# Substitutions in a minibinder against UPF0473 protein LSL_1108

Target, LSL_1108 from Ligilactobacillus salivarius: MAKQNQDENLITLVDEQGNETLYQELFNFHSDDYDKSYILLIPAGSEPEEQVDVLAFAFNPDENDDSQDYELFDIESDEEWEMVEGVLDTFLNDENMR

Starting minibinder, 79 residues: SPYTFEIAFDGLTFDVNEKNLEWFLFRLMKHNGIDVDKLSDKDLRKFIDYLEEKREKNGGKRVELTKKEIEKEIKIIMN

Modelled complex:
């Protein structure tokens, strides 16, 4: 299992100024409570251990795994966002220096 | 998907690329109060082997995992 599939995880986002930035999927997850799926993105070429900006969006998992483009939606409810932030804290915050 | 691992934990179902699986499990353990400071790379690989076997026994479907199960298996592996 030495095969790497980074191309399958790459997503281009366009900011409000028209700048394109390439991201990669860190992981995605589904919440039973909200019956929704969410995707976490970091800048392409970053390692998960690095302190980088993380983006989170809702998405529709019915899209084919071979799809190059995901339709991403803002997380709109405060309750949803608090749950997603809890997940982010689990994986990306350095709460424990050890 | 042959390059991802699907894990159900604490009401969430995660879909994790295999390249990130070691990092993901380490952080999941750490966040849940499991003492990872003494966990070697070899121990973590043994835990991943455990999860792969569990997935195979479940027909390749998602693996359900609890904090208690992680604690139990880590103790076995580290002994």
């Amino acid at each position: 299992m030495a095969k790497q599939n980074q191309d399958e995880n790459l997503i281009t986002l366009v900011d409000e100024q028209g700048n394109e930035t390439l991201y990669q999927e860190l992981f995605n997850f589904h919440s039973d409570d909200y019956d929704k799926s969410y995707i976490l993105l970091i800048p392409a070429g970053s390692e998960p251990e690095e302190q980088v900006d993380v983006l989170a969006f809702a998405f529709n998992p019915d899209e084919n795994d071979d799809s190059q483009d995901y339709e991403l939606f803002d997380i709109e409810s405060d309750e949803e966002w608090e749950m997603v932030e809890g997940v982010l804290d689990t994986f990306l915050n350095d709460e424990n220096m050890r | 998907s042959p390059y991802t691992f699907e894990i159900a934990f604490d009401g969430l179902t995660f879909d994790v690329n295999e390249k990130n699986l070691e990092w993901f499990l380490f952080r999941l353990m750490k966040h849940n109060g499991i003492d990872v400071d003494k966990l070697s790379d070899k121990d973590l690989r043994k835990f991943i082997d455990y999860l792969e076997e569990k997935r195979e026994k479940n027909g390749g479907k998602r693996v359900e995992l609890t904090k208690k199960e992680i604690e139990k298996e880590i103790k076995i592996i580290m002994n």

The site combines a target strand, a helix bearing T90 and F91, and nearby loops. The binder's second strand pairs with the backbone of target N28, H30 and D32, while its first helix lies against target L26, F27, P48 and F91. All structures and outcomes here are computed predictions, not laboratory measurements.

## Y3→S + L12→K + W23→R

Variant Y3→S + L12→K + W23→R is predicted to be strongly affinity-lowering against the start, which remains the current lead. Originally, binder L12 rests on target F29 and S31, and binder W23 sits among target L26, F27, P48 and F91. Binder Y3 only grazes the target. The candidate cannot be placed reliably, plausibly because two hydrophobic contact residues become charged.

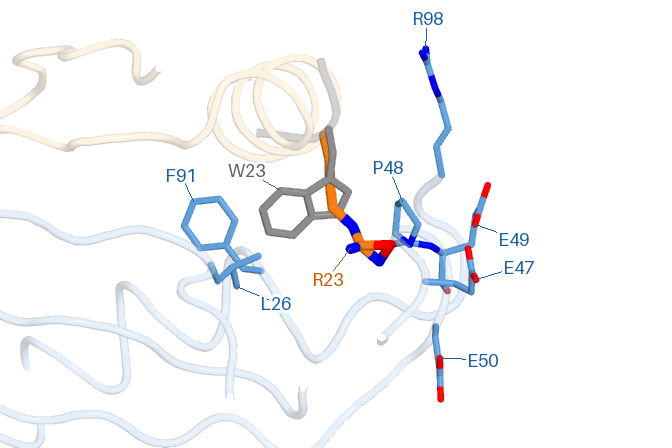
W23→R with target L26, P48, E49 and F91, showing the old side chain in gray, the new one in orange and target residues in blue. Here and below, any dashes link polar atoms that lie close in one sampled model; the text follows the consensus of the predictions, so the two can differ.

## K19→T + W23→R + R27→F

With K19→T + W23→R + R27→F, the complex is expected to be far less stable. All three sit in the binder's first helix. Besides the tryptophan, the candidate gives up the lysine that hydrogen-bonds to target Q24 and the arginine that bonds to the backbone of target F91 and N93. No dependable pose emerges, and the losses cannot be separated.

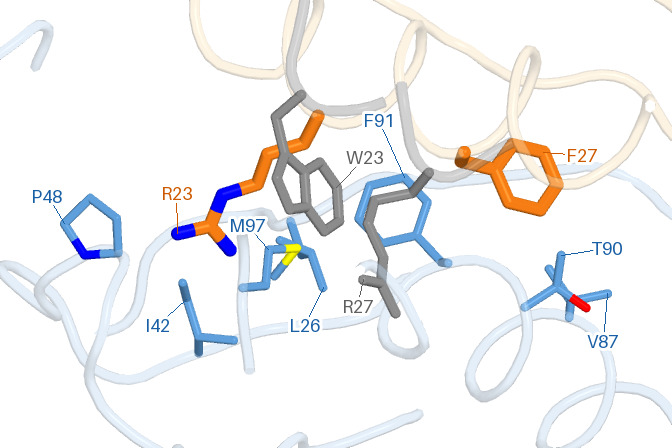
W23→R and R27→F with target L26, P48, T90 and F91.

## F14→Y

Predicted binding after F14→Y remains comparable, and the current lead stays. On the binder's second strand, either ring lies against target F27, F29 and F91. This patch appears to accept the added hydroxyl without rewarding it.

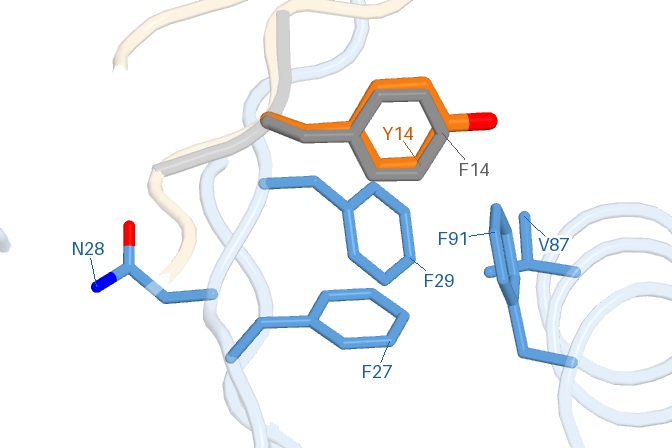
F14→Y with target F27, F29, V87 and F91.

## R27→L + K30→G

Variant R27→L + K30→G is modelled as affinity-preserving and is not kept. In the binder's first helix, L27 trades arginine's hydrogen bonds for packing against target F27 and T90 as well as F91, while G30 loses lysine's contact with target N96. The binder shifts, and the new nonpolar contacts may offset the lost polar ones.

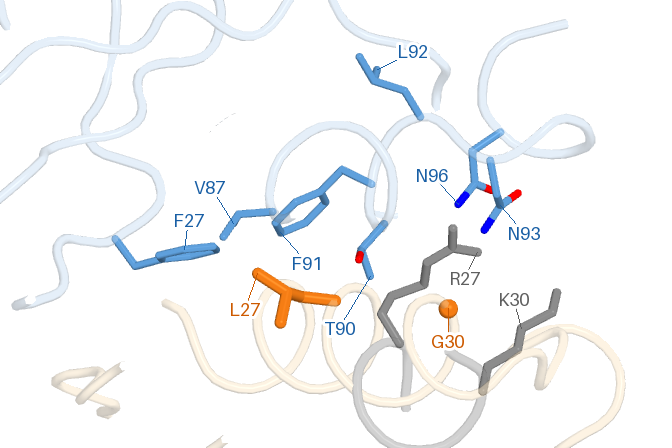
R27→L and K30→G with target F27, T90, F91, N93 and N96.

## W23→K + H31→Q

If the binder acquires W23→K + H31→Q, the predicted complex is much less stable. Lysine replaces the broad ring at binder position 23 with a flexible, charged chain, and glutamine replaces the histidine that hydrogen-bonds to target T90. The candidate's placement is uncertain, so lost ring packing is only a likely contributor.

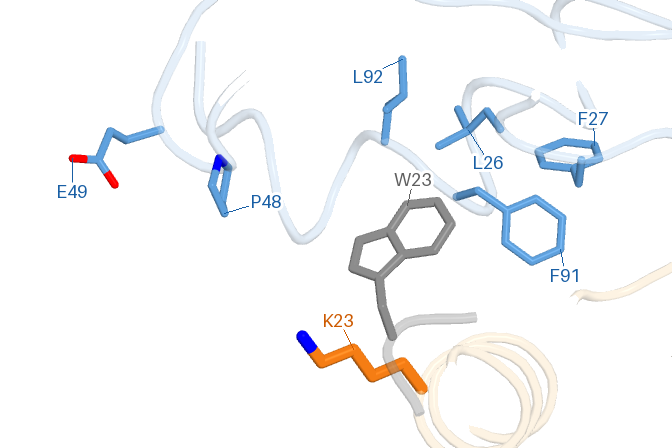
W23→K with target L26, F27, P48, E49, F91 and L92.

## D37→K

Computed binding deteriorates after D37→K. Neither residue at this binder loop position holds a steady contact with the target. Elsewhere, binder G11 loses its backbone bond to target D32, but the contacts do not explain how the charge reversal causes the decline.

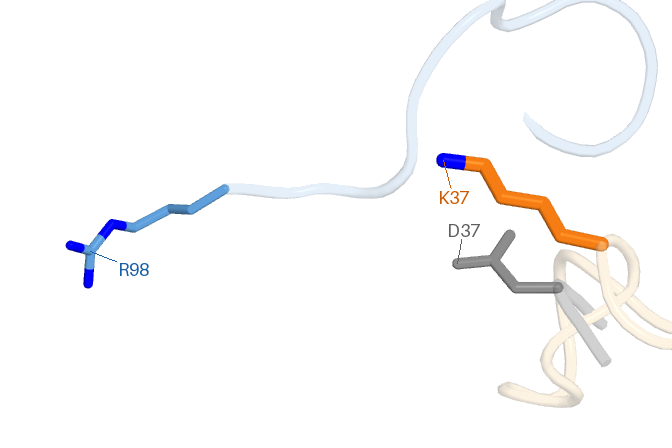
D37→K with target R98.

## W23→R + L28→Y + K30→H

Variant W23→R + L28→Y + K30→H is predicted to lower affinity sharply. In the current lead, binder W23 and L28 both touch target F91, and binder K30 reaches target N96. The candidate has no trustworthy pose. Every candidate with a positive charge at binder position 23 shares this result, although none tests that charge alone.

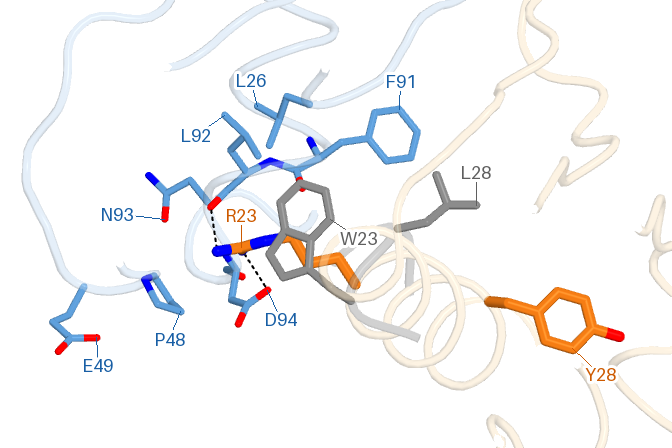
W23→R and L28→Y with target L26, P48, F91 and L92.

## W23→L

With W23→L alone, the complex is expected to be far less stable. Leucine keeps target L26 and P48 and adds I42, but no longer reaches target F27, E49, F91 or L92. The binder moves, and its L12 leaves target F29 and S31. Hydrophobicity alone seems insufficient: the site probably needs the breadth of the indole ring to bridge the target's strand, loop and helix.

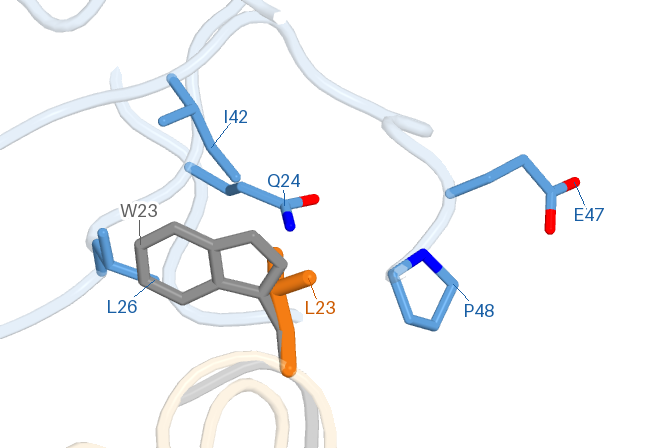
W23→L with target L26, I42 and P48, with the old binder laid onto the new pose.

## N17→P

Predicted binding after N17→P improves greatly, and this candidate becomes the current lead. On the binder's second strand, asparagine only brushes target N9, whereas proline nestles against target E25, L26 and F27. Its ring plausibly covers hydrophobic surface while stiffening the backbone ahead of the first helix. Binder N20 also gains a hydrogen bond to the backbone of target E25, and binder R27 a salt bridge to target D94.

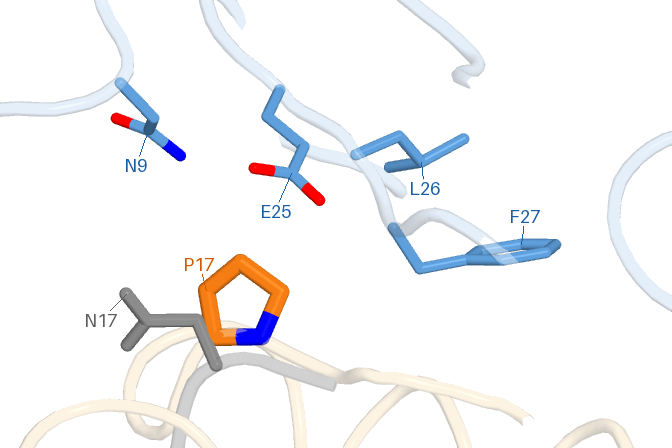
N17→P with target N9, E25, L26 and F27.

## K30→N + D37→K

Variant K30→N + D37→K is computed to preserve affinity and is not carried forward. Binder N30 now rests on target M97 and binder K37 on target N96, where their predecessors make little or no contact. These additions involve the target's terminal loop, whose possible mobility may limit their value.

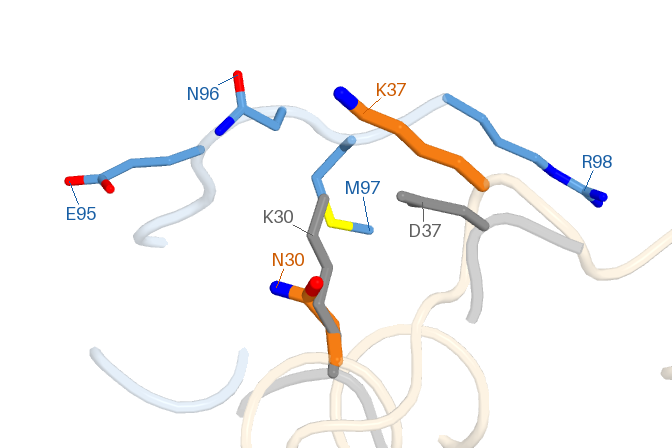
K30→N and D37→K with target N96, M97 and R98.

## P17→T + R27→Q + D41→F

Assuming the binder acquires P17→T + R27→Q + D41→F, the modelled complex is far less stable. Binder T17 touches target N9 instead of the E25–F27 stretch. Binder Q27 stays against target F91 but loses the backbone bond there and the salt bridge to target D94. In the binder's second helix, F41 forfeits aspartate's salt bridge to target R98. Any of these losses could contribute.

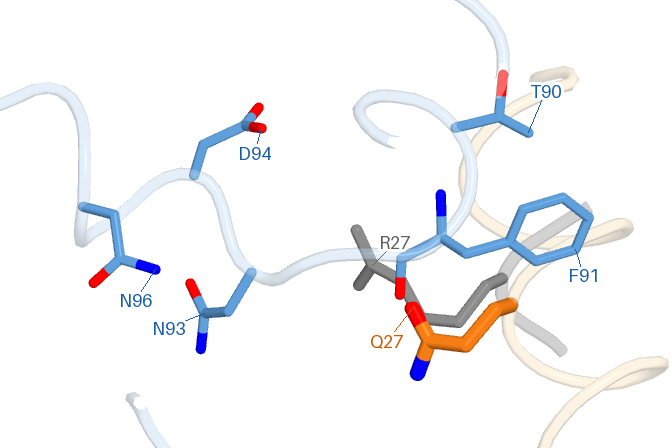
R27→Q with target F91, N93 and D94.

## L28→N

Predicted binding after L28→N deteriorates markedly. Leucine in the binder's first helix presses against target F91, which asparagine hardly reaches. A polar amide is probably a poor partner for that aromatic ring. The effect also spreads, as binder P17 loses target L26 and binder R27 loses target D94.

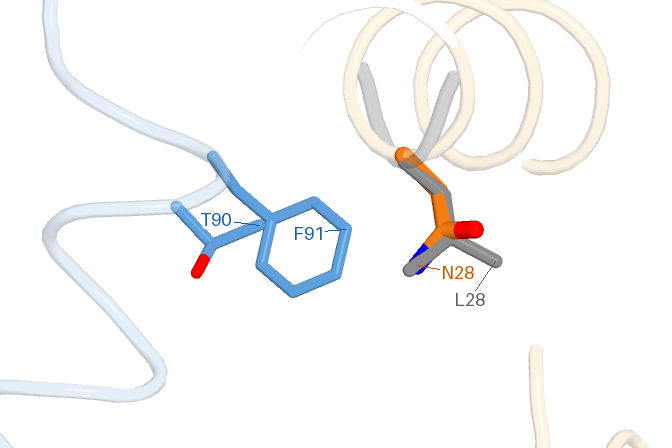
L28→N with target T90 and F91.

## D15→T + K30→N

Variant D15→T + K30→N is predicted to be slightly affinity-enhancing and becomes the current lead. Binder T15 keeps the backbone pairing with target N28, and binder N30 turns a glancing contact with target M97 into packing. Threonine generally suits strands and removes a negative charge facing an acidic target, but neither substitution is tested alone.

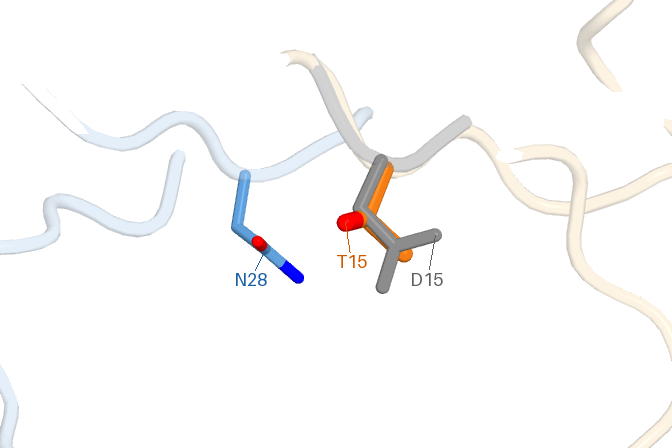
D15→T with target N28.

## D37→K + R62→P + E71→K

With D37→K + R62→P + E71→K, the complex is expected to be about as stable as before, so the current lead stays. Binder K37 gains a contact with target R98, with no evident net benefit. Binder positions 62, in a loop, and 71, in the third helix, have no lasting target contact before or after.

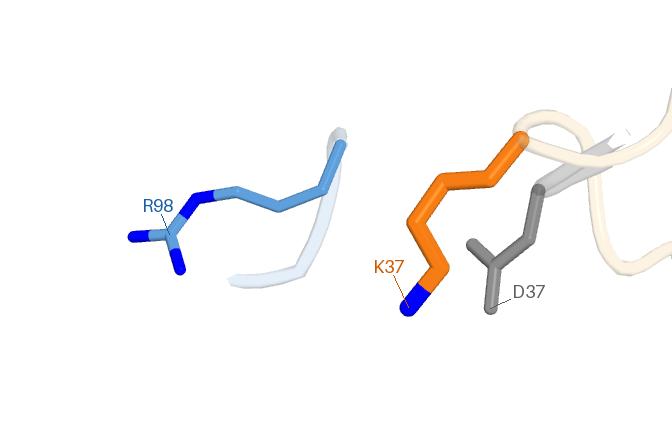
D37→K with target R98.

## D37→K + R45→E + I76→K

Modelled binding after D37→K + R45→E + I76→K remains comparable, and the candidate is set aside. Binder K37 only skims target N96. Positions 45 and 76, in the binder's second and third helices, stay off the interface, which fits the unchanged outcome.

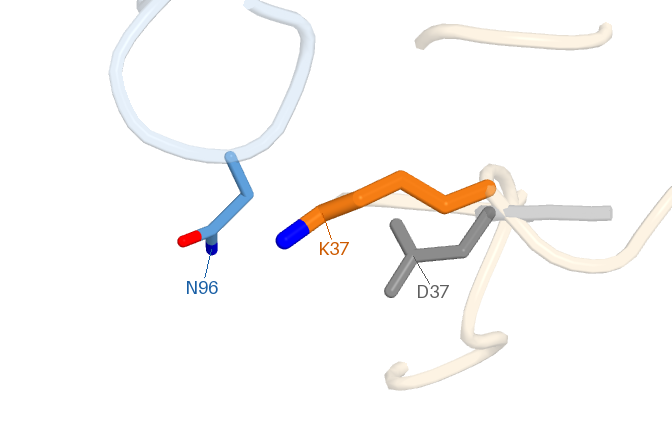
D37→K with target N96.

## F26→L + D37→K + E71→K

Variant F26→L + D37→K + E71→K is predicted to enhance affinity slightly and becomes the current lead. In the first helix, binder L26 keeps phenylalanine's contact with target R98 but drops M97. Binder K37 now lies against target N96 and R98, the backbone of binder L39 bonds to that arginine, and binder K71 remains off the interface. The smaller leucine may let the target's tail settle against the binder loop, though no single substitution can be credited.

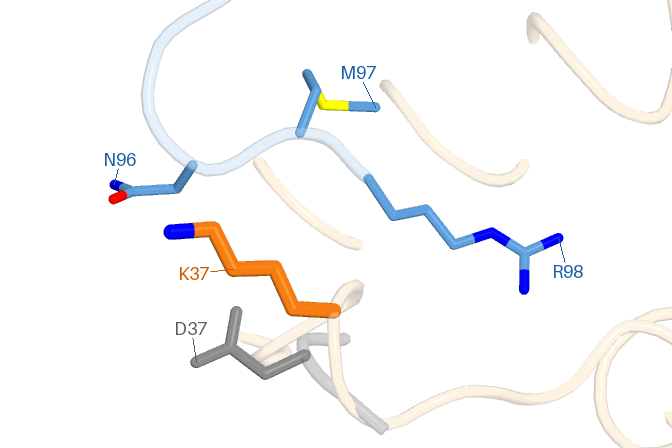
D37→K with target N96, M97 and R98.

## T15→K + W23→I + R27→L

If the binder acquires T15→K + W23→I + R27→L, the computed complex is much less stable. Binder K15 retains the backbone pairing with target N28, but binder I23 reaches only target P48. Binder L27 loses arginine's polar bonds and moves onto target L26, P48 and V52 while still touching F91. The pose shifts and binder L12 leaves target F29 and S31, as with W23→L, suggesting that the missing indole again matters.

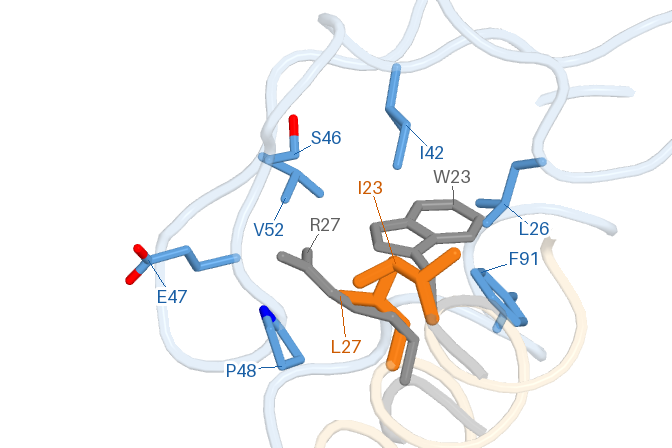
R27→L and W23→I with target L26, P48, V52 and F91, with the old binder laid onto the new pose.

## R27→M

Predicted binding after R27→M deteriorates, and the current lead stays. Methionine preserves packing against target F91 and M97 but cannot supply the hydrogen bonds to the backbone of target F91 and N93 or the salt bridge to D94. These polar links appear useful in this design. The neutral R27→L + K30→G result comes from a background without that salt bridge and involves a shifted pose.

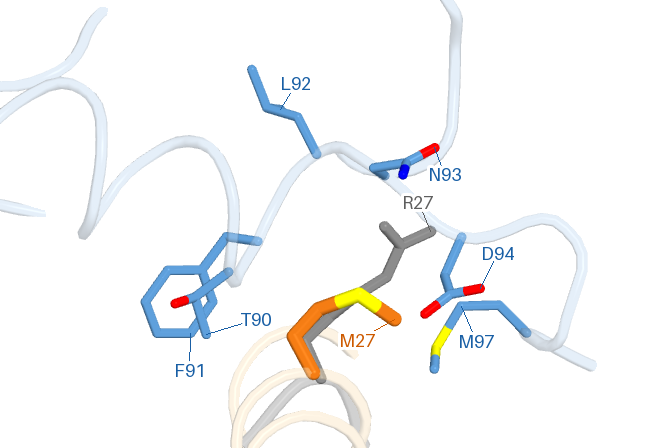
R27→M with target F91, N93, D94 and M97.

## D15→T + N17→P + F26→L + K30→N + D37→K + E71→K

The best design overall carries these six substitutions. It is predicted to bind far better than the start, and its interface is modelled with confidence.

Final sequence: SPYTFEIAFDGLTFTVPEKNLEWFLLRLMNHNGIDVKKLSDKDLRKFIDYLEEKREKNGGKRVELTKKEIKKEIKIIMN

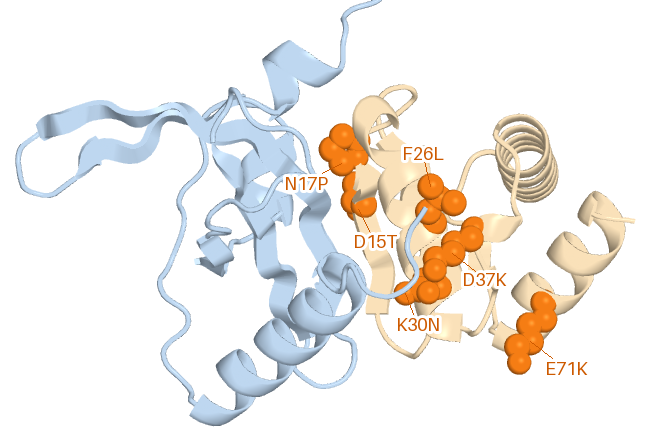
The final complex, with the target in pale blue, the binder in pale orange and side chains that differ from the start as orange spheres.

## What the predictions favor

The predictions favor a binder strand paired with the backbone of target N28, H30 and D32, alongside hydrophobic cover for target L26, F27, F29 and F91. Binder L12, F14, W23, F24 and L28 provide that cover. Position 23 calls for the broad ring of tryptophan, position 28 prefers leucine to asparagine, and position 14 accepts phenylalanine or tyrosine. Proline at binder position 17, against target E25–F27, gives the only large predicted gain.

Around this core, arginine is favored at binder position 27, where it combines packing, hydrogen bonds and a salt bridge to target D94. Binder T15 and the tail contacts of binder L26, N30 and K37 come with only slight, shared gains, and D37→K alone is unfavorable in the starting design. Substitutions away from the interface show no clear benefit of their own.

The changes to avoid are charged or smaller aliphatic side chains at binder position 23, a small polar residue at 28, and loss of the arginine at 27 once it pairs with target D94.